# Antibody Fv variants against HybE

The target is the [NiFe]-hydrogenase assembly chaperone HybE from Gammaproteobacteria.

Target sequence: MPLNFTNNPAELVEQVFTDIHLNEMADLPFVNPYLSVKSVGFALFEGDWLGILLTPWTLSALVIAGPNRNWQDFTVGDKFGLKLPSGDYTFFVGQHEKLGTYLSCSLLSPVGDIANQQAGLKLAEDIRRLITAIPTTELHVDDQSRRALFGKLLKTELTS

Starting Fv, numbered sequentially along each chain: VH: EVQLVQSGAEVKKPGESLKISCKGSGYTYGFSVFGWVRQMPGKGLEWMGIIHLDSSYTRYSPSFQGQVTISADKSISTAYLQWSSLKASDTAMYYCARVKFSLKYLTIKEYWGQGTLVTVSS VL: QSVLTQPPSVSGAPGQRVTISCTGSSSNIGAGYRVHWYQQLPGTAPKLLIYGNNKRPSGVPDRFSGSKSGTSASLAITGLQSEDEADYYCQSLDRSIDLKVFGGGTKLTVL

Backbone model:
Amino acid sequence: MPLNFTNNPAELVEQVFTDIHLNEMADLPFVNPYLSVKSVGFALFEGDWLGILLTPWTLSALVIAGPNRNWQDFTVGDKFGLKLPSGDYTFFVGQHEKLGTYLSCSLLSPVGDIANQQAGLKLAEDIRRLITAIPTTELHVDDQSRRALFGKLLKTELTS
Amino acid sequence: EVQLVQSGAEVKKPGESLKISCKGSGYTYGFSVFGWVRQMPGKGLEWMGIIHLDSSYTRYSPSFQGQVTISADKSISTAYLQWSSLKASDTAMYYCARVKFSLKYLTIKEYWGQGTLVTVSS
Amino acid sequence: QSVLTQPPSVSGAPGQRVTISCTGSSSNIGAGYRVHWYQQLPGTAPKLLIYGNNKRPSGVPDRFSGSKSGTSASLAITGLQSEDEADYYCQSLDRSIDLKVFGGGTKLTVL
Repeated sequence: MPLNFTNNPAELVEQVFTDIHLNEMADLPFVNPYLSVKSVGFALFEGDWLGILLTPWTLSALVIAGPNRNWQDFTVGDKFGLKLPSGDYTFFVGQHEKLGTYLSCSLLSPVGDIANQQAGLKLAEDIRRLITAIPTTELHVDDQSRRALFGKLLKTELTS
Repeated sequence: EVQLVQSGAEVKKPGESLKISCKGSGYTYGFSVFGWVRQMPGKGLEWMGIIHLDSSYTRYSPSFQGQVTISADKSISTAYLQWSSLKASDTAMYYCARVKFSLKYLTIKEYWGQGTLVTVSS
Repeated sequence: QSVLTQPPSVSGAPGQRVTISCTGSSSNIGAGYRVHWYQQLPGTAPKLLIYGNNKRPSGVPDRFSGSKSGTSASLAITGLQSEDEADYYCQSLDRSIDLKVFGGGTKLTVL
């Protein structure tokens, strides 16, 4: 069942992914032992919660359903291309009992070159700013177009 | 469900080169690792090394470092195992395995290929 | 020799219980890494049998169970059946090489 969040899901996202780290990922190669799970910059953007998730195995962007979102027709593993100022990114549909249906995009994997948690958090903050920046050279659209593009891409993938 | 398909059996002579493949299906979510496992006739399983699909970062077991090359083509989700000069002692079954993140359960899933028999003889 | 030590063979009669040991070191099982078990039937690829020390994938009967203590792990098979005749391997991450390592394998014979 899809879930909707009126309150910031950042702590819940951290809890869920910390459990995954401890139960599934901690004994695999390419997992950075100097990092821990941390959500960065989760805030409402276009009605949904957008933030960056730092983990020992990846740095990703997550979209968690806002209070009025309904993603009941999404199939886990569905993917969409999204054009952002830093480039084209593939978002995947995920699902978790506690998070409901959500969207995720891997931005950097592996993260073995990140020396420590503070370096990882700084990188996540920089990426958070970049991913929501108004494009200056690649799109002919205004500030509303970032919202519309995000929504259009998700809606188009759903209807096709 | 078929997740990994390896290239067919090979019969080679010592000194020849060889590149075998393992093709996966589906897309990765930030973590996908292919590995190669050797099983010599009548012997146990040995990890040879692994490769992170997106970055091509590799790790080799010490006994295989410098003996083989592991590579990948992320655009087609395919890993490779390659010899520049085969020896008779390379006669073995070679399995690939893939560990990837499952978006449905937020867990790691592990898949194995069917194996590629490599026979090296004069 | 393999990094993880298993007995070369074990045997049992139908209906009985057998155990297969897996002994590691401070760089693998003793470092806290979890143990996985694989079954390999003759002429086939290995199949994951137990993961995360004691969890069964879908389709694996509950007569297969695993445990871990200290630097060692154990696979138990109860209600032994003729189709359980196979080779069994334990596996763990080894932090000294940042790569998984297999045990030497145990041939199970059903009498």

Nothing here is measured: every structure and outcome is a computed prediction.

## Step 1

With heavy-chain S to D at position 55 in place, predicted binding falls sharply. The serine only grazes target S109 and P110, yet with aspartate the Fv cannot be placed reliably. A charge may be hard to accommodate beside this loop. The starting design remains the parent sequence.

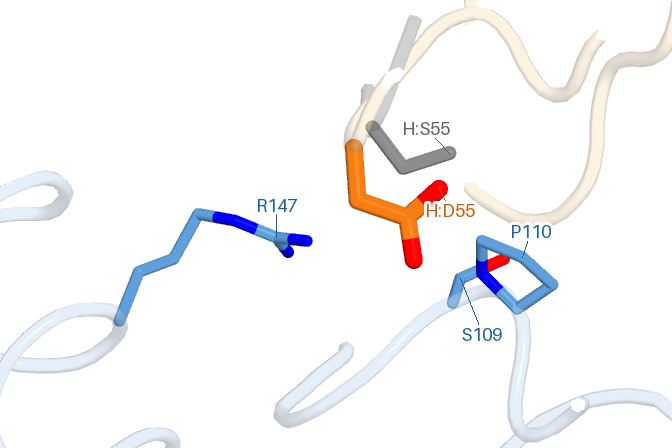
Heavy-chain S to D at position 55 near target S109, P110 and R147, with the old side chain gray, the new one orange and target residues blue. These views use one predicted model apiece and draw its polar contacts as dashes; the text goes by what most predictions agree on, which may be fewer bonds.

## Step 2

Should light-chain K to F at position 100 be adopted, the target is expected to be held more tightly. Lysine hardly reaches target L28, whereas phenylalanine rests against L28 and P29, probably a better match for this nonpolar patch. Light-chain D98 also gains a hydrogen bond to the target F30 backbone, while heavy-chain G30 loses one to target S109. The replacement is kept.

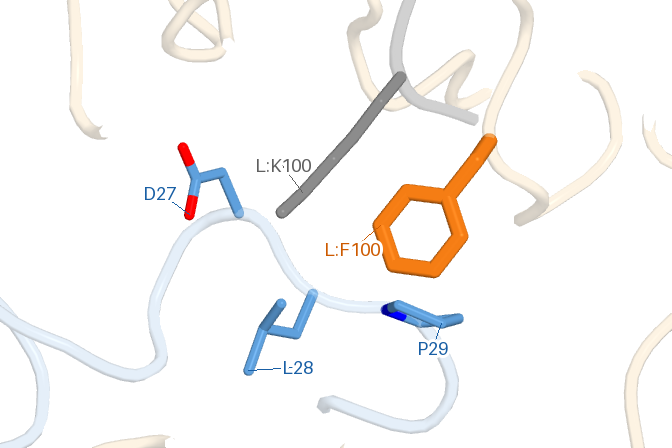
Light-chain K to F at position 100, with target D27, L28 and P29.

## Step 3

Light-chain Y to W at position 33 is a predicted regression from the parent sequence. Tyrosine lies against target D27, and tryptophan reaches A26 as well. The contacts do not explain the loss, although the larger ring may fit awkwardly. Tyrosine stays.

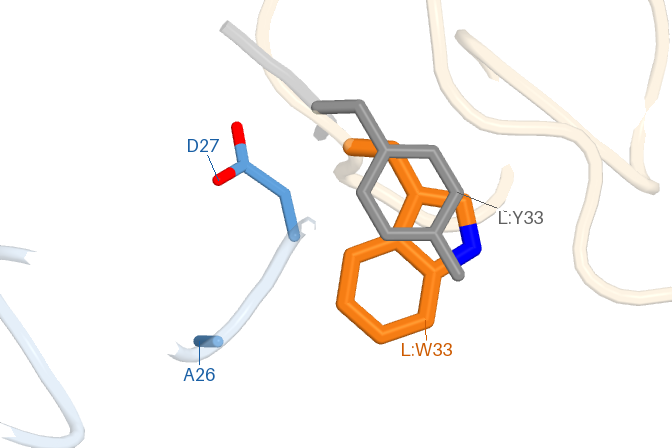
Light-chain Y to W at position 33, with target A26 and D27.

## Step 4

With heavy-chain I to Y at position 50 and T to N at position 107 in place, modelled binding drops steeply. Tyrosine keeps isoleucine's contacts with target P29 and F30 and adds a hydrogen bond to the P29 backbone, but heavy-chain Y57 and R59 lose touch with F30. Asparagine gives up threonine's hydrogen bond to target E24. Crowding around F30 is plausible, though neither replacement can be blamed alone. Both are dropped.

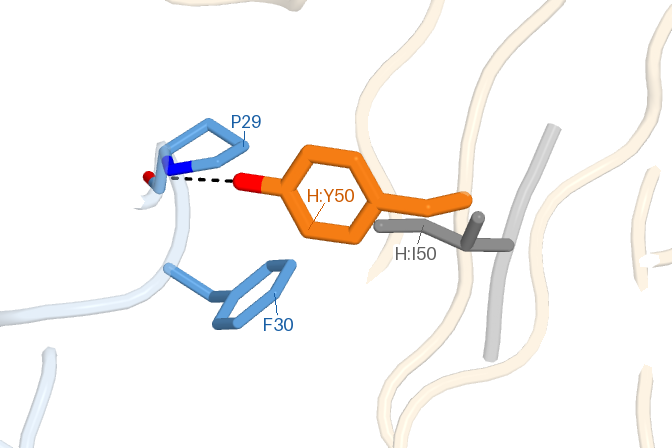
Heavy-chain I to Y at position 50, with target P29 and F30.

## Step 5

Should heavy-chain F to A at position 101 be adopted, the predicted hold on the target is far weaker. Phenylalanine covers target I20 and M25, and the alanine variant has no dependable binding geometry. A methyl group is probably too small to fill this hydrophobic space. The parent sequence stands.

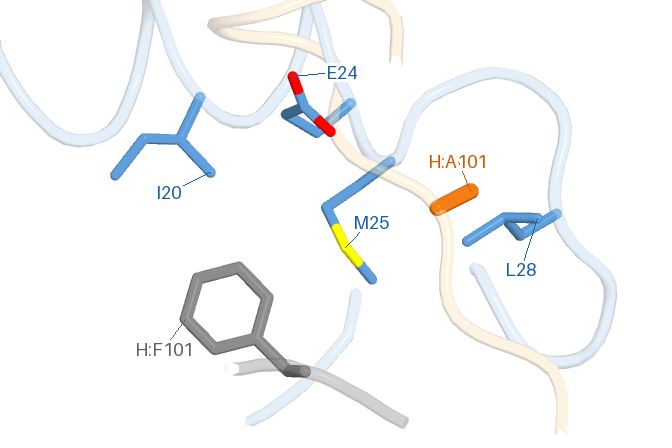
Heavy-chain F to A at position 101, overlaid on the parent's pose, with target I20, E24, M25 and L28.

## Step 6

Light-chain R to Y at position 34 is computed to be a large regression. Arginine forms a salt bridge with target D27 and a hydrogen bond to the target N23 backbone. With tyrosine no convincing complex emerges, suggesting that the charge pair anchors the Fv. Arginine is retained.

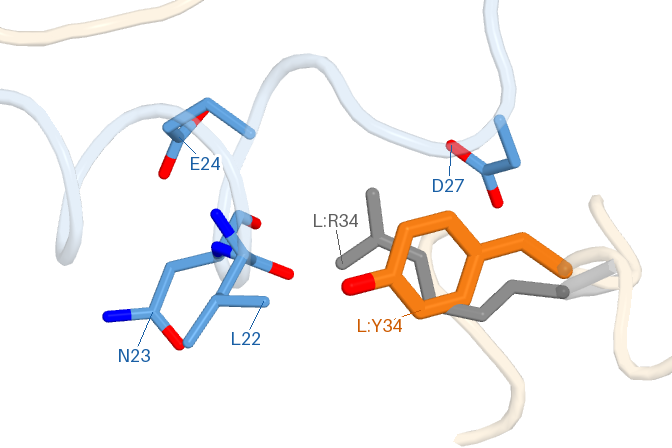
Light-chain R to Y at position 34, overlaid on the parent's pose, with target L22, N23, E24 and D27.

## Step 7

With heavy-chain H to W at position 52 and light-chain R to H at position 34 in place, predicted binding falls heavily. The parent's H52 sits against target F30, S109 and P110 and hydrogen-bonds to S109, while the variant's placement is uncertain. Tryptophan may crowd that loop, and the shorter, mostly neutral histidine is unlikely to replace arginine's salt bridge. The effects cannot be separated, and neither replacement is kept.

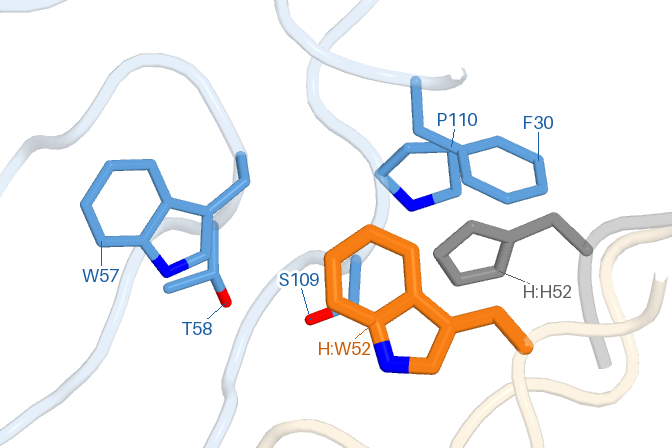
Heavy-chain H to W at position 52, with target F30, W57, S109 and P110.

## Step 8

Should heavy-chain H to I at position 52 and T to D at position 107 be adopted, the target is expected to be held much more weakly. Isoleucine still meets target F30 and P110 but loses the hydrogen bond to S109. Aspartate only brushes target E24, which may repel it, and the hydrogen bonds to E24 from position 107 and the heavy-chain I108 backbone disappear. Either replacement could be responsible, and both are discarded.

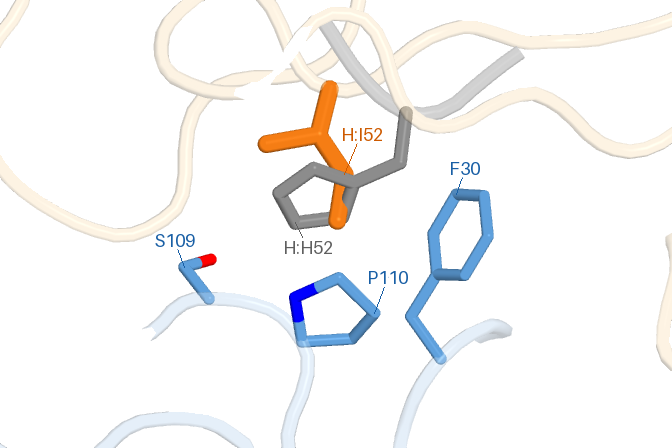
Heavy-chain H to I at position 52, with target F30, S109 and P110.

## Step 9

Heavy-chain F to L at position 101 with L to V at position 103 is a predicted improvement on the parent sequence. Position 101 shifts from target I20 and M25 to M25 and W57, and position 103 from target F92 to V76. Heavy-chain Y29 and Y105 gain hydrogen bonds to the target backbone at S106 and Q95 respectively, although heavy-chain T107 loses its bond to E24. Together, the smaller hydrophobic side chains may let the loop settle better. Both are carried forward.

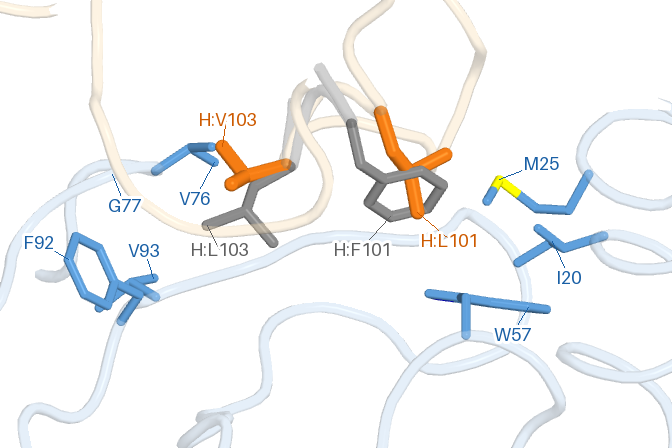
Heavy-chain F to L at position 101 and L to V at position 103, with target I20, M25, W57, V76 and F92.

## Step 10

With heavy-chain V to Q at position 103 in place, modelled binding rises. Valine's contact with target V76 gives way to a backbone-to-backbone hydrogen bond with target Q95, and heavy-chain T107 now leans on target E24. Since the bond does not use its side chain, glutamine may help through loop shape. It joins the parent sequence.

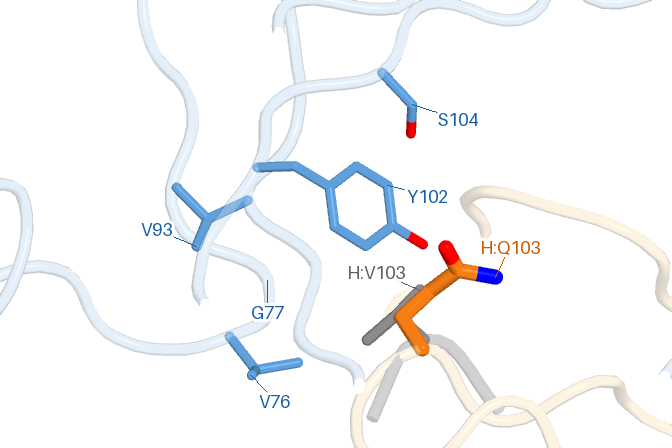
Heavy-chain V to Q at position 103, with target V76, G77, V93, Y102 and S104.

## Step 11

Should heavy-chain L to W at position 106 be adopted, the target is predicted to be held about as tightly. Tryptophan keeps leucine's contacts with target F17, I20 and H96, adding Y102 and a hydrogen bond to the Q95 backbone. Heavy-chain Q103 loses its own bond to Q95, which may cancel the gain. Leucine stays.

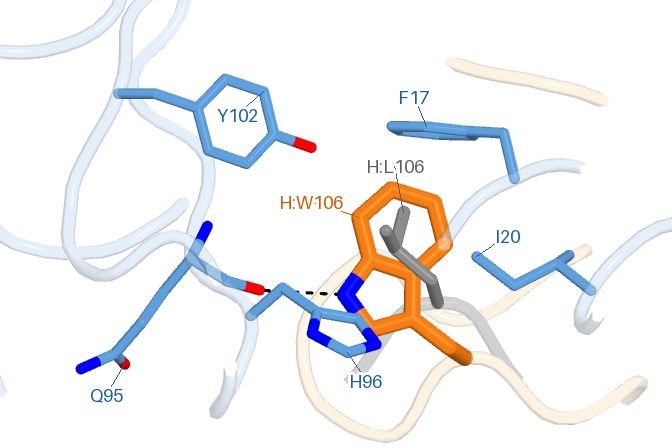
Heavy-chain L to W at position 106, with target F17, I20, Q95, H96 and Y102.

## Step 12

Light-chain Y to G at position 33 brings essentially no predicted change from the parent sequence. Contact with target D27 dwindles, and light-chain R34 moves a hydrogen bond from the target backbone at N23 to L22. The ring appears to contribute little. The parent sequence is unchanged.

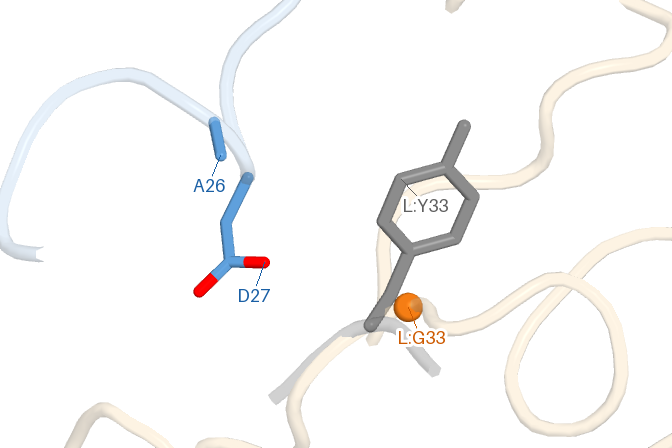
Light-chain Y to G at position 33, with target A26 and D27.

## Step 13

With heavy-chain K to N at position 104 in place, computed binding falls sharply. Lysine lies along target V76, whereas asparagine only skims V93, G94, Q95 and Y102. Heavy-chain Y29 also loses its contact with target F92 and its hydrogen bonds to S104 and S106. Lysine's long side chain may help seat the Fv on these strands, and it is retained.

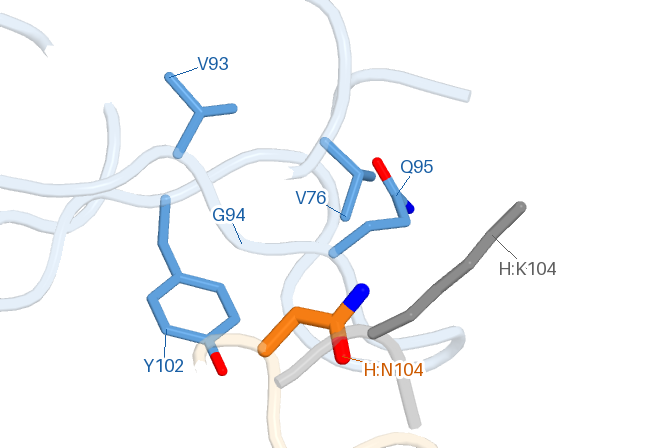
Heavy-chain K to N at position 104, the parent overlaid on the variant's pose, with target V76, V93, G94, Q95 and Y102.

## Step 14

Should heavy-chain L to T at position 106 be adopted, the target is expected to be held more weakly. Leucine's contacts with target F17, I20 and H96 are exchanged for a hydrogen bond from threonine's backbone to target E24. Threonine is probably too short and polar for this patch, and it is not kept.

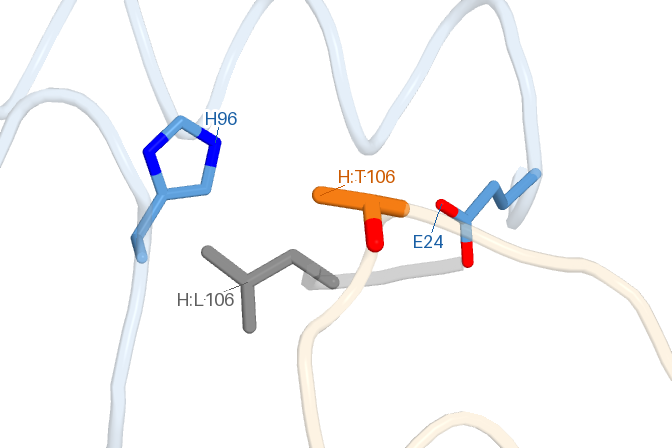
Heavy-chain L to T at position 106, the parent overlaid on the variant's pose, with target E24 and H96.

## Step 15

Light-chain Y to A at position 33 is modelled as roughly level with the parent sequence. Alanine keeps little of tyrosine's contact with target D27, and light-chain R34 gains a hydrogen bond to the target L22 backbone. As with glycine, the ring seems dispensable, but the replacement is not adopted.

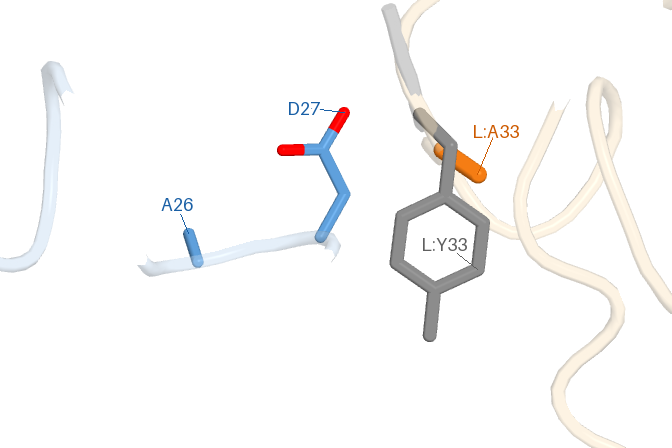
Light-chain Y to A at position 33, with target A26 and D27.

## The resulting design

The best design comes from step 10 and is predicted to bind far better than the start. It carries light-chain K to F at position 100, and heavy-chain F to L at position 101 and L to Q at position 103.

Final sequence: VH: EVQLVQSGAEVKKPGESLKISCKGSGYTYGFSVFGWVRQMPGKGLEWMGIIHLDSSYTRYSPSFQGQVTISADKSISTAYLQWSSLKASDTAMYYCARVKLSQKYLTIKEYWGQGTLVTVSS VL: QSVLTQPPSVSGAPGQRVTISCTGSSSNIGAGYRVHWYQQLPGTAPKLLIYGNNKRPSGVPDRFSGSKSGTSASLAITGLQSEDEADYYCQSLDRSIDLFVFGGGTKLTVL

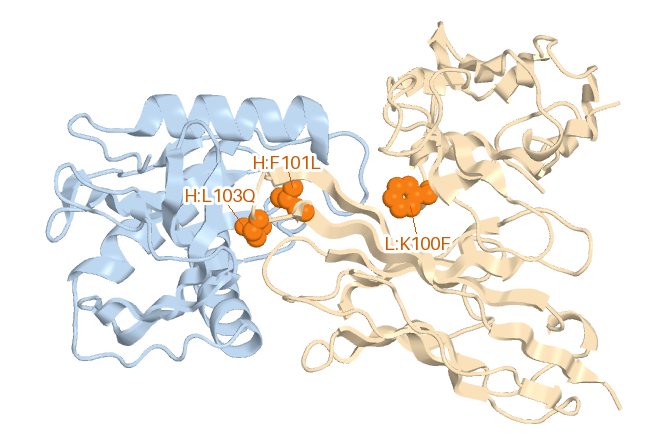
The final complex, with HybE pale blue, the Fv pale orange and side chains that differ from the start as orange spheres.

## What HybE wants from a binder

The predictions favor nonpolar cover for target L28, P29 and F30, supplied in part by light-chain F100 and heavy-chain I50 and H52, alongside light-chain R34 paired with target D27. They favor substantial hydrophobic side chains at heavy-chain positions 101 and 106, near target F17, I20 and M25. Toward the target strands, they favor heavy-chain Q103 and K104, with heavy-chain Y29 hydrogen-bonded to the target backbone.

They disfavor small side chains at heavy-chain 101 and 106, asparagine at heavy-chain 104, aspartate at heavy-chain 55 and loss of light-chain R34. Replacements at heavy-chain 50, 52 and 107 look risky, though they are tested only in pairs. Light-chain 33 tolerates small residues but fares worse as tryptophan, so extra contact alone does not ensure better predicted binding.